# A minibinder against an actinomycete flavodoxin-like domain-containing protein

Target sequence: MTVHLTYGTATHTGSELAQLITERTGITFNSHDSYYRGKYEAADIPAGRVEIQPNTIPSDDGHDDLYTPNHPDIRTLLLISTSDPNRDLTTQLGSIDGLHPLTERAT

Starting binder sequence: MISREDLINMIKQAAEKYGVSFEDLLENFDEILEAFDAMEERGGIIPPEDFDSTLDEIFKAKFGKKGREILRALYKLYIKWFNKQ

The site on this flavodoxin-like domain-containing protein combined strand residues, including R37, E51, L79 and R105, with loops bearing Y35, Y36, I57, D65 and Y67. The 85-residue binder met the strands mainly through helix 2 and the following loop, and the target's loops mainly through helices 3 and 4.

All structures and changes in binding described here were predicted, not measured. Each variant was made from the current lead, the best design up to that point. Mutated positions belong to the binder, and their contact partners to the target.

## 1. I to M at position 79

Binder I79, in helix 4, rested against target I57 and Y67. The mutation to methionine was predicted to undermine the interaction, so the starting design remained the lead. M79 kept I57 but lost Y67, suggesting that a flexible chain fitted here less well than a branched one.

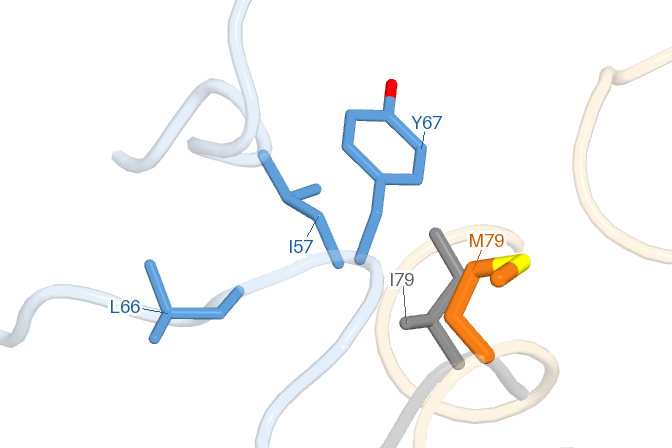
I to M at position 79, with the old side chain gray, the new one orange, and target I57, L66 and Y67 blue. Only one of the repeated predictions is pictured each time, with dashes for its possible hydrogen bonds; the discussion ignores those that don't recur across predictions.

## 2. R to D at position 68

Binder R68, in helix 4, lay against target Y35. Compared with the current lead, the aspartate variant showed a loss of predicted affinity. D68 still touched Y35, but a short carboxylate probably suited the aromatic ring less well than a long, cationic side chain.

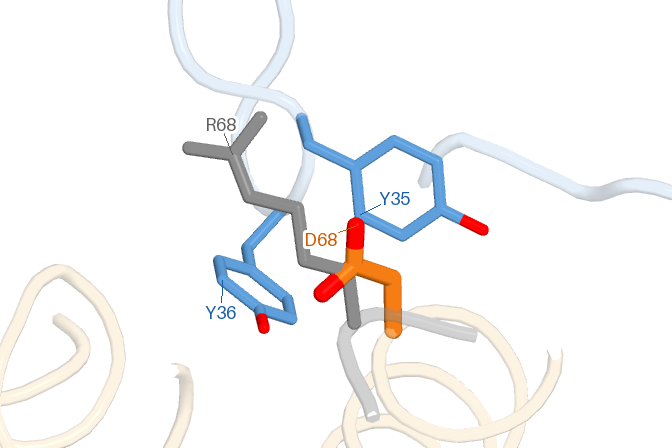
R to D at position 68, beside target Y35 and Y36.

## 3. I to H at position 79

Histidine replaced the isoleucine that contacted target I57 and Y67. In silico, affinity declined relative to the current lead. H79 kept both partners and hydrogen-bonded to the backbone of L66 and Y67, while binder K80 lost its packing against D65. Polar bonds apparently could not substitute for isoleucine's fit.

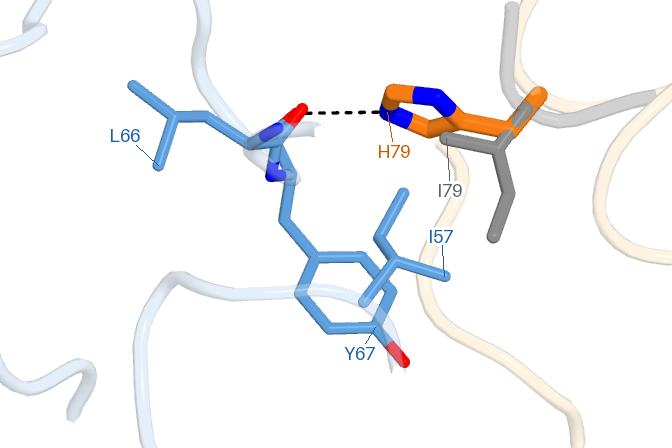
I to H at position 79, with target I57, L66 and Y67.

## 4. D to K at position 52

Binder D52, in helix 3, touched target Y36. With lysine in its place, affinity was predicted to hold steady, and the lead was unchanged. K52 found no lasting partner, while binder E49 gained a salt bridge to R37 but approached the like-charged E51. The original contact seemed dispensable.

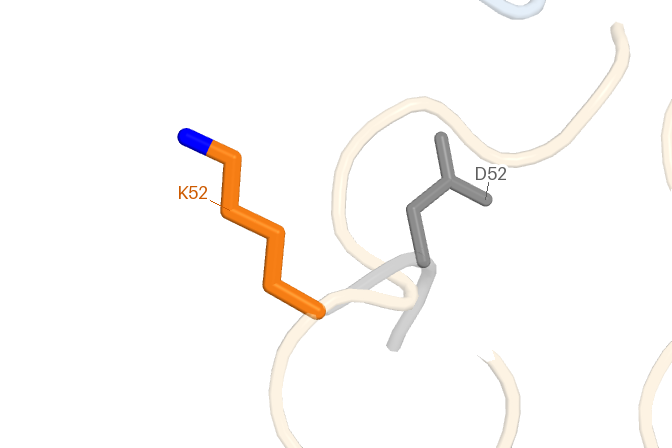
D to K at position 52, with the old binder laid onto the new pose.

## 5. I to S at position 46

Binder I46, in the loop after helix 2, contacted target Y36 and R37. The mutation to serine left the modelled binding strength essentially undisturbed and was not kept. S46 only grazed L79, though new packing between binder Y75 and target Y67 may have compensated.

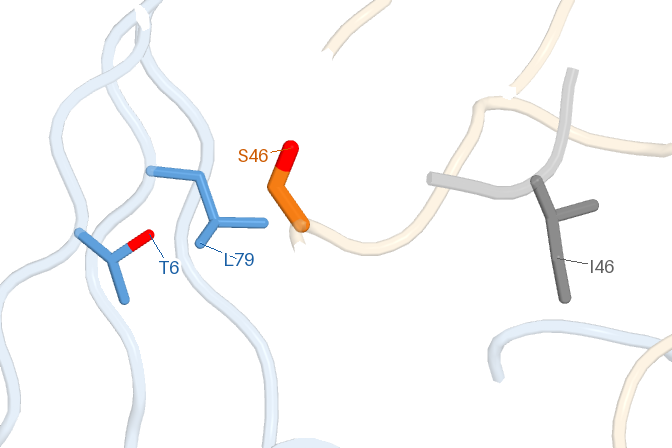
I to S at position 46, near target T6 and L79, with the old binder laid onto the new pose.

## 6. G to E at position 43 and K to R at position 76

Binder loop residue G43 brushed target R105, and K76 in helix 4 leaned on I57. Against the current lead, the double variant showed a large loss of predicted affinity. Yet E43 contacted H4 and formed a salt bridge with R105, while R76 kept I57, hydrogen-bonded to the P58 backbone and paired with D60. These contacts did not explain the loss. Replacing glycine may have strained the loop, but neither mutation was tested alone.

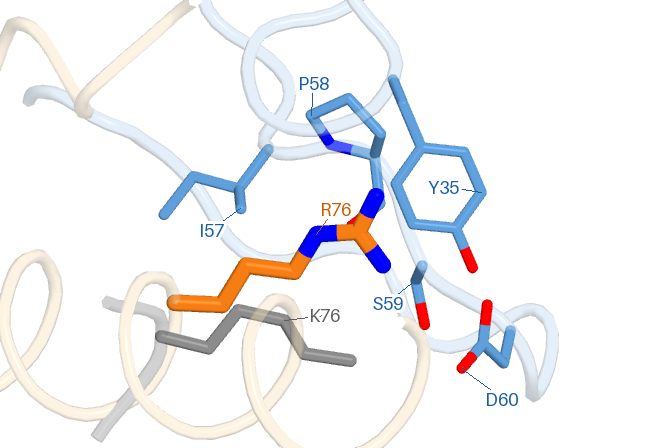
K to R at position 76, with target I57, P58 and D60.

## 7. L to D at position 71

Binder L71, in helix 4, sat against target Y36. The aspartate variant's computed affinity fell far below the current lead's. D71 still touched Y36 and added a hydrogen bond, but binder D56 and R72 lost their packing against that ring. Burying a charge probably cost more than the bond returned.

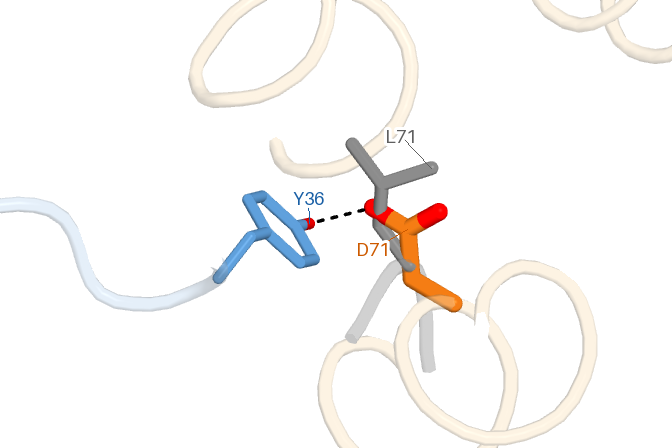
L to D at position 71, beside target Y36.

## 8. E to K at position 49 and R to Y at position 72

Binder E49, in helix 3, hydrogen-bonded to target H32 and Y40, while R72, in helix 4, lay along Y35 and Y36. With both mutations, affinity was predicted to fall steeply. K49 had no stable partner, and Y72 left Y35 while reaching I57, P58 and S59. Either mutation could have been responsible.

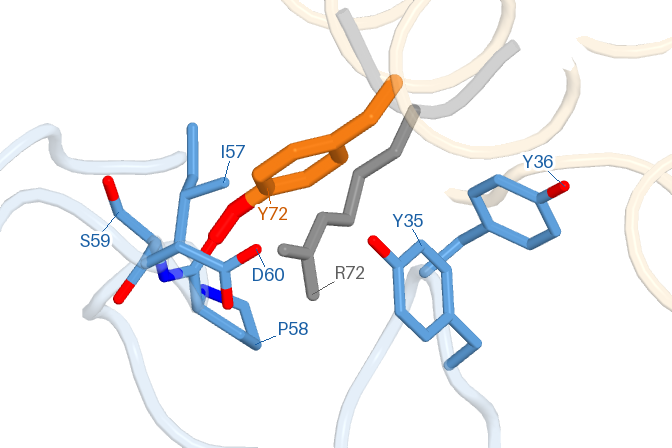
R to Y at position 72, with target Y35, Y36 and I57 through D60.

## 9. E to H at position 40

Binder E40, in helix 2, made a backbone hydrogen bond with target R105. The mutation to histidine left predicted binding about the same and was not carried forward. H40 kept that bond and added another to R105. A main-chain contact plausibly depended little on the side chain.

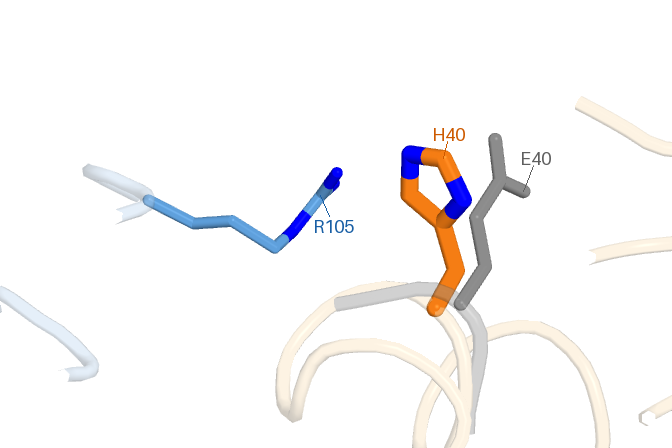
E to H at position 40, beside target R105.

## 10. E to N at position 41

Binder E41, in helix 2, touched target T107. Compared with the current lead, the asparagine variant showed a gain in predicted affinity and became the new lead. N41 exchanged T107 for a backbone hydrogen bond with H4, which may have seated the helix better against the target's strands.

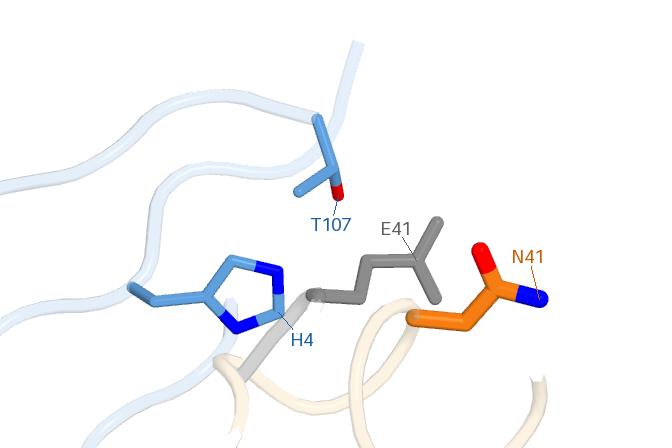
E to N at position 41, with target H4 and T107.

## 11. I to T at position 45 and D to W at position 56

Binder loop residue I45 nestled against target Y67 and L79, and D56 in helix 3 hydrogen-bonded to Y36. In silico, this variant's affinity declined sharply relative to the current lead. T45 only skimmed Y67, and W56 scarcely reached Y36. Lost hydrophobic packing, the lost hydrogen bond or both probably accounted for the decline.

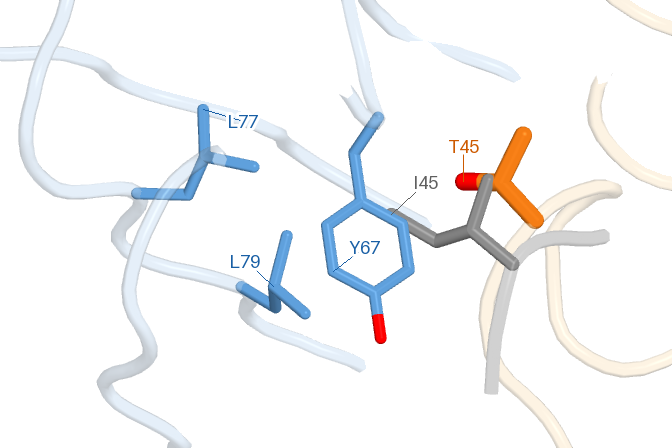
I to T at position 45, with target Y67, L77 and L79.

## 12. D to N at position 50 and K to R at position 76

Binder D50, in helix 3, had no persistent target contact. In the current lead, K76 touched I57, hydrogen-bonded to S59 and formed salt bridges with D61 and D65. With both mutations, affinity was predicted to rise, and both were carried forward.

N50 likewise had no partner, while R76 lay against I57, S59 and D65 and kept the D65 salt bridge. Binder R72 gained a salt bridge to D60, and binder R42 no longer sat near the like-charged R37. Removing a negative charge may have suited this acidic target, or arginine may have fitted its loop better. The two effects could not be separated.

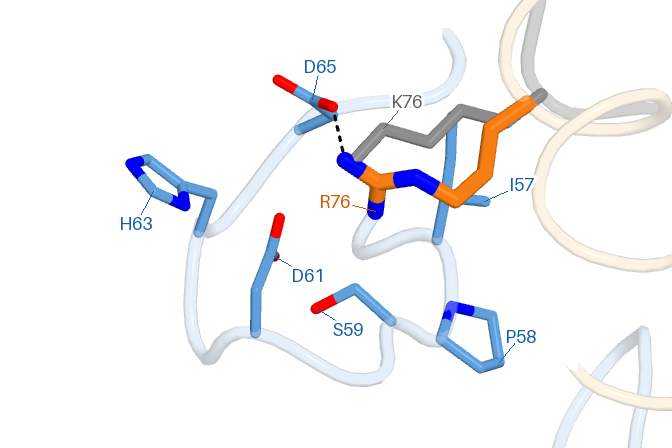
K to R at position 76, with target I57, S59, D61 and D65.

## 13. P to E at position 47

Binder loop residue P47 rested on target R37. The mutation to glutamate severely undermined the modelled interaction. E47 formed a salt bridge with R37 but lay close to the acidic E51. Binder N41 lost its bond to H4 and binder I46 left L79, suggesting that proline had held this segment in shape.

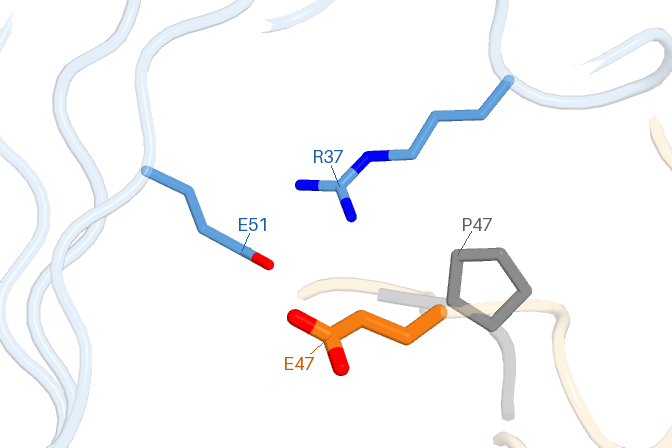
P to E at position 47, with target R37 and E51.

## 14. I to F at position 45 and R to F at position 76

Binder I45 contacted target Y67 and L79, while R76 met I57, S59 and D65. Compared with the current lead, the double variant showed a large loss of predicted affinity. F45 kept its partners and added T68, but binder I46 lost L79. F76 touched I57 and P58 and gave up the D65 salt bridge, and binder K17 lost its bridge to D61. Crowding at position 45 and lost charge pairing were both plausible causes.

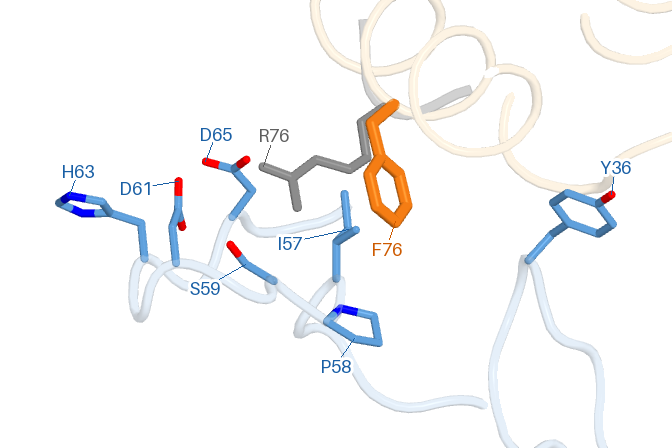
R to F at position 76, with target I57, P58, S59, D61 and D65.

## 15. N to E at position 41

This mutation restored the starting residue where binder N41 made a backbone hydrogen bond with target H4. Computed affinity improved over the current lead, and the variant took its place. E41 kept the H4 bond, and binder R72 gained a hydrogen bond to Y35. The H4 bond therefore did not require asparagine. Since the opposite mutation had also been favored, the preference may have depended on the intervening mutations or on variation between predictions.

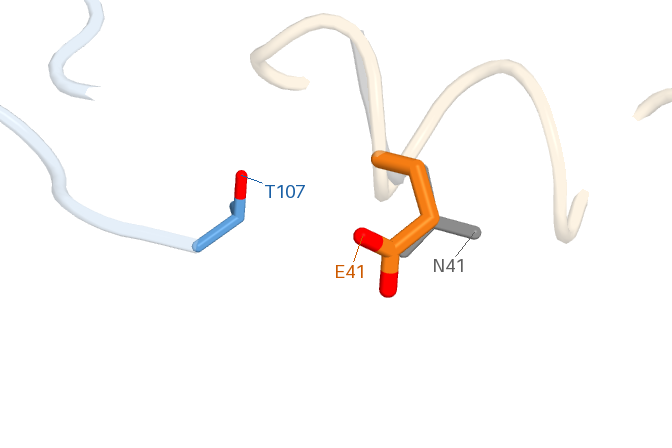
N to E at position 41, near target T107.

## 16. I to M at position 79

Binder I79 still lay against target I57 and Y67 in the current lead. With methionine there, affinity was predicted to fall sharply. M79 retained both partners this time, so the contacts did not explain the loss. Together with variants 1 and 3, this suggested that isoleucine's shape mattered.

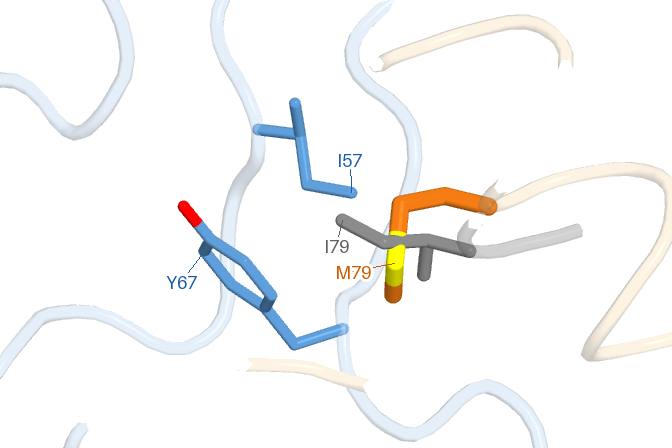
I to M at position 79, with target I57 and Y67.

## 17. R to N at position 72

Binder R72 spanned target Y35, Y36, P58 and S59, hydrogen-bonding to Y35 and S59 and forming a salt bridge with D60. The mutation to asparagine greatly weakened the predicted interaction. N72 kept only Y36, and binder Y18 lost its hydrogen bond to D60. Asparagine presumably lacked the reach and charge to link these target loops.

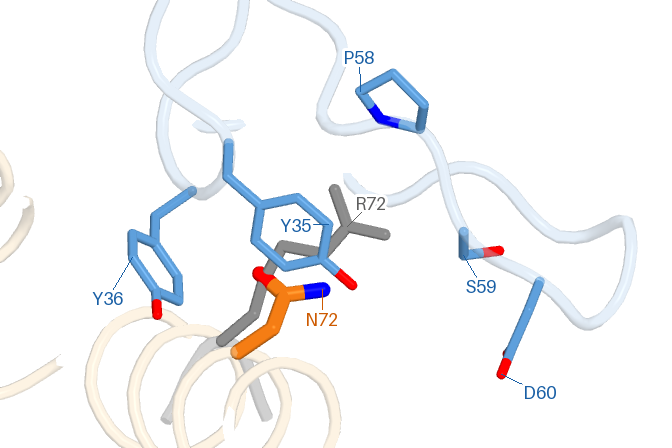
R to N at position 72, with target Y35, Y36, P58, S59 and D60.

## 18. P to Q at position 47

Glutamine replaced the proline lying against target R37. Relative to the current lead, the variant showed a large drop in computed affinity. Q47 made no lasting contact, and hydrogen bonds from binder E41 to H4 and binder D52 to S34 disappeared. As a neutral replacement also fared poorly, loss of proline's rigidity explained variants 13 and 18 more plausibly than charge did.

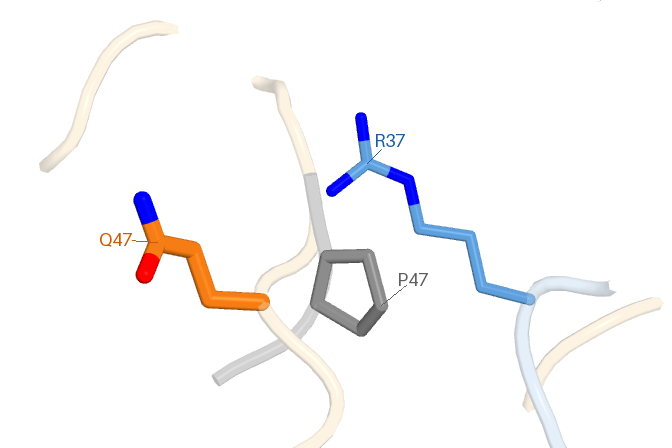
P to Q at position 47, beside target R37.

## 19. I to V at position 45 and E to N at position 69

Binder I45 touched target Y67 and L79, while E69, in helix 4, sat against the like-charged D60. In silico, the double variant's affinity fell far below the current lead's. V45 lost L79, and N69 hydrogen-bonded to Y35 as binder R72 lost a hydrogen bond to that tyrosine. Either loss may have outweighed any relief of charge repulsion.

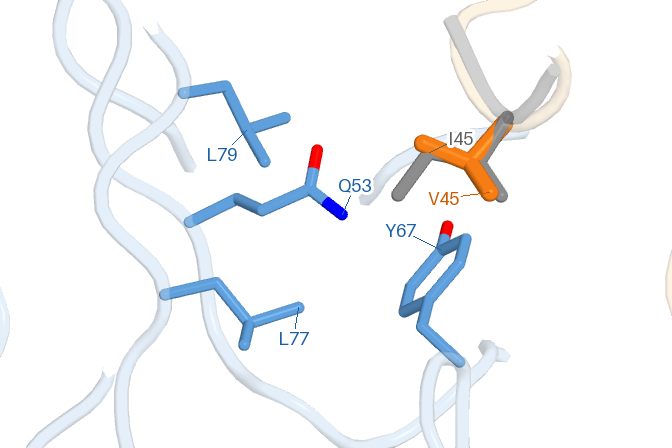
I to V at position 45, with target Q53, Y67, L77 and L79.

## The resulting design and what the target favors

Variant 15 was the best design overall, with predicted binding far better than at the start. Because position 41 had reverted, its only net mutations were D to N at position 50 and K to R at position 76.

Final binder sequence: MISREDLINMIKQAAEKYGVSFEDLLENFDEILEAFDAMEERGGIIPPENFDSTLDEIFKAKFGKKGREILRALYRLYIKWFNKQ

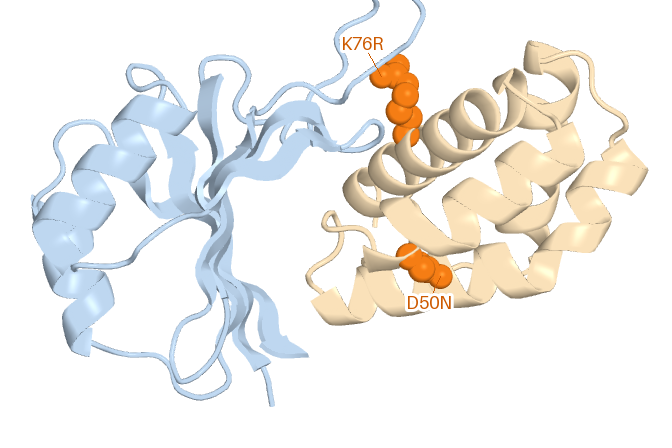
The final complex, with the target pale blue, the binder pale orange, and side chains that differ from the start as orange spheres.

The predictions favored a binder whose helix 4 combined nonpolar packing with long, basic side chains. Leucine at position 71 suited target Y36, and isoleucine at 79 suited I57 and Y67. Arginine at 68 covered Y35, while arginine at 72 linked Y35 and Y36 to the acidic loop around D60. Arginine at 76 paired with D65, although it was favored only alongside asparagine at 50. In the binder's loop, the predictions favored proline at 47 and probably isoleucine at 45, against target Y67 and L79, though position 45 was never mutated alone.

Binder positions 40, 46 and 52 tolerated the replacements tried, and 41 showed no consistent preference. The predictions disfavored aspartate at 68 or 71, a short neutral residue at 72, methionine or histidine at 79, and replacement of P47 or possibly G43. Added hydrogen bonds and salt bridges alone were a poor guide to predicted affinity.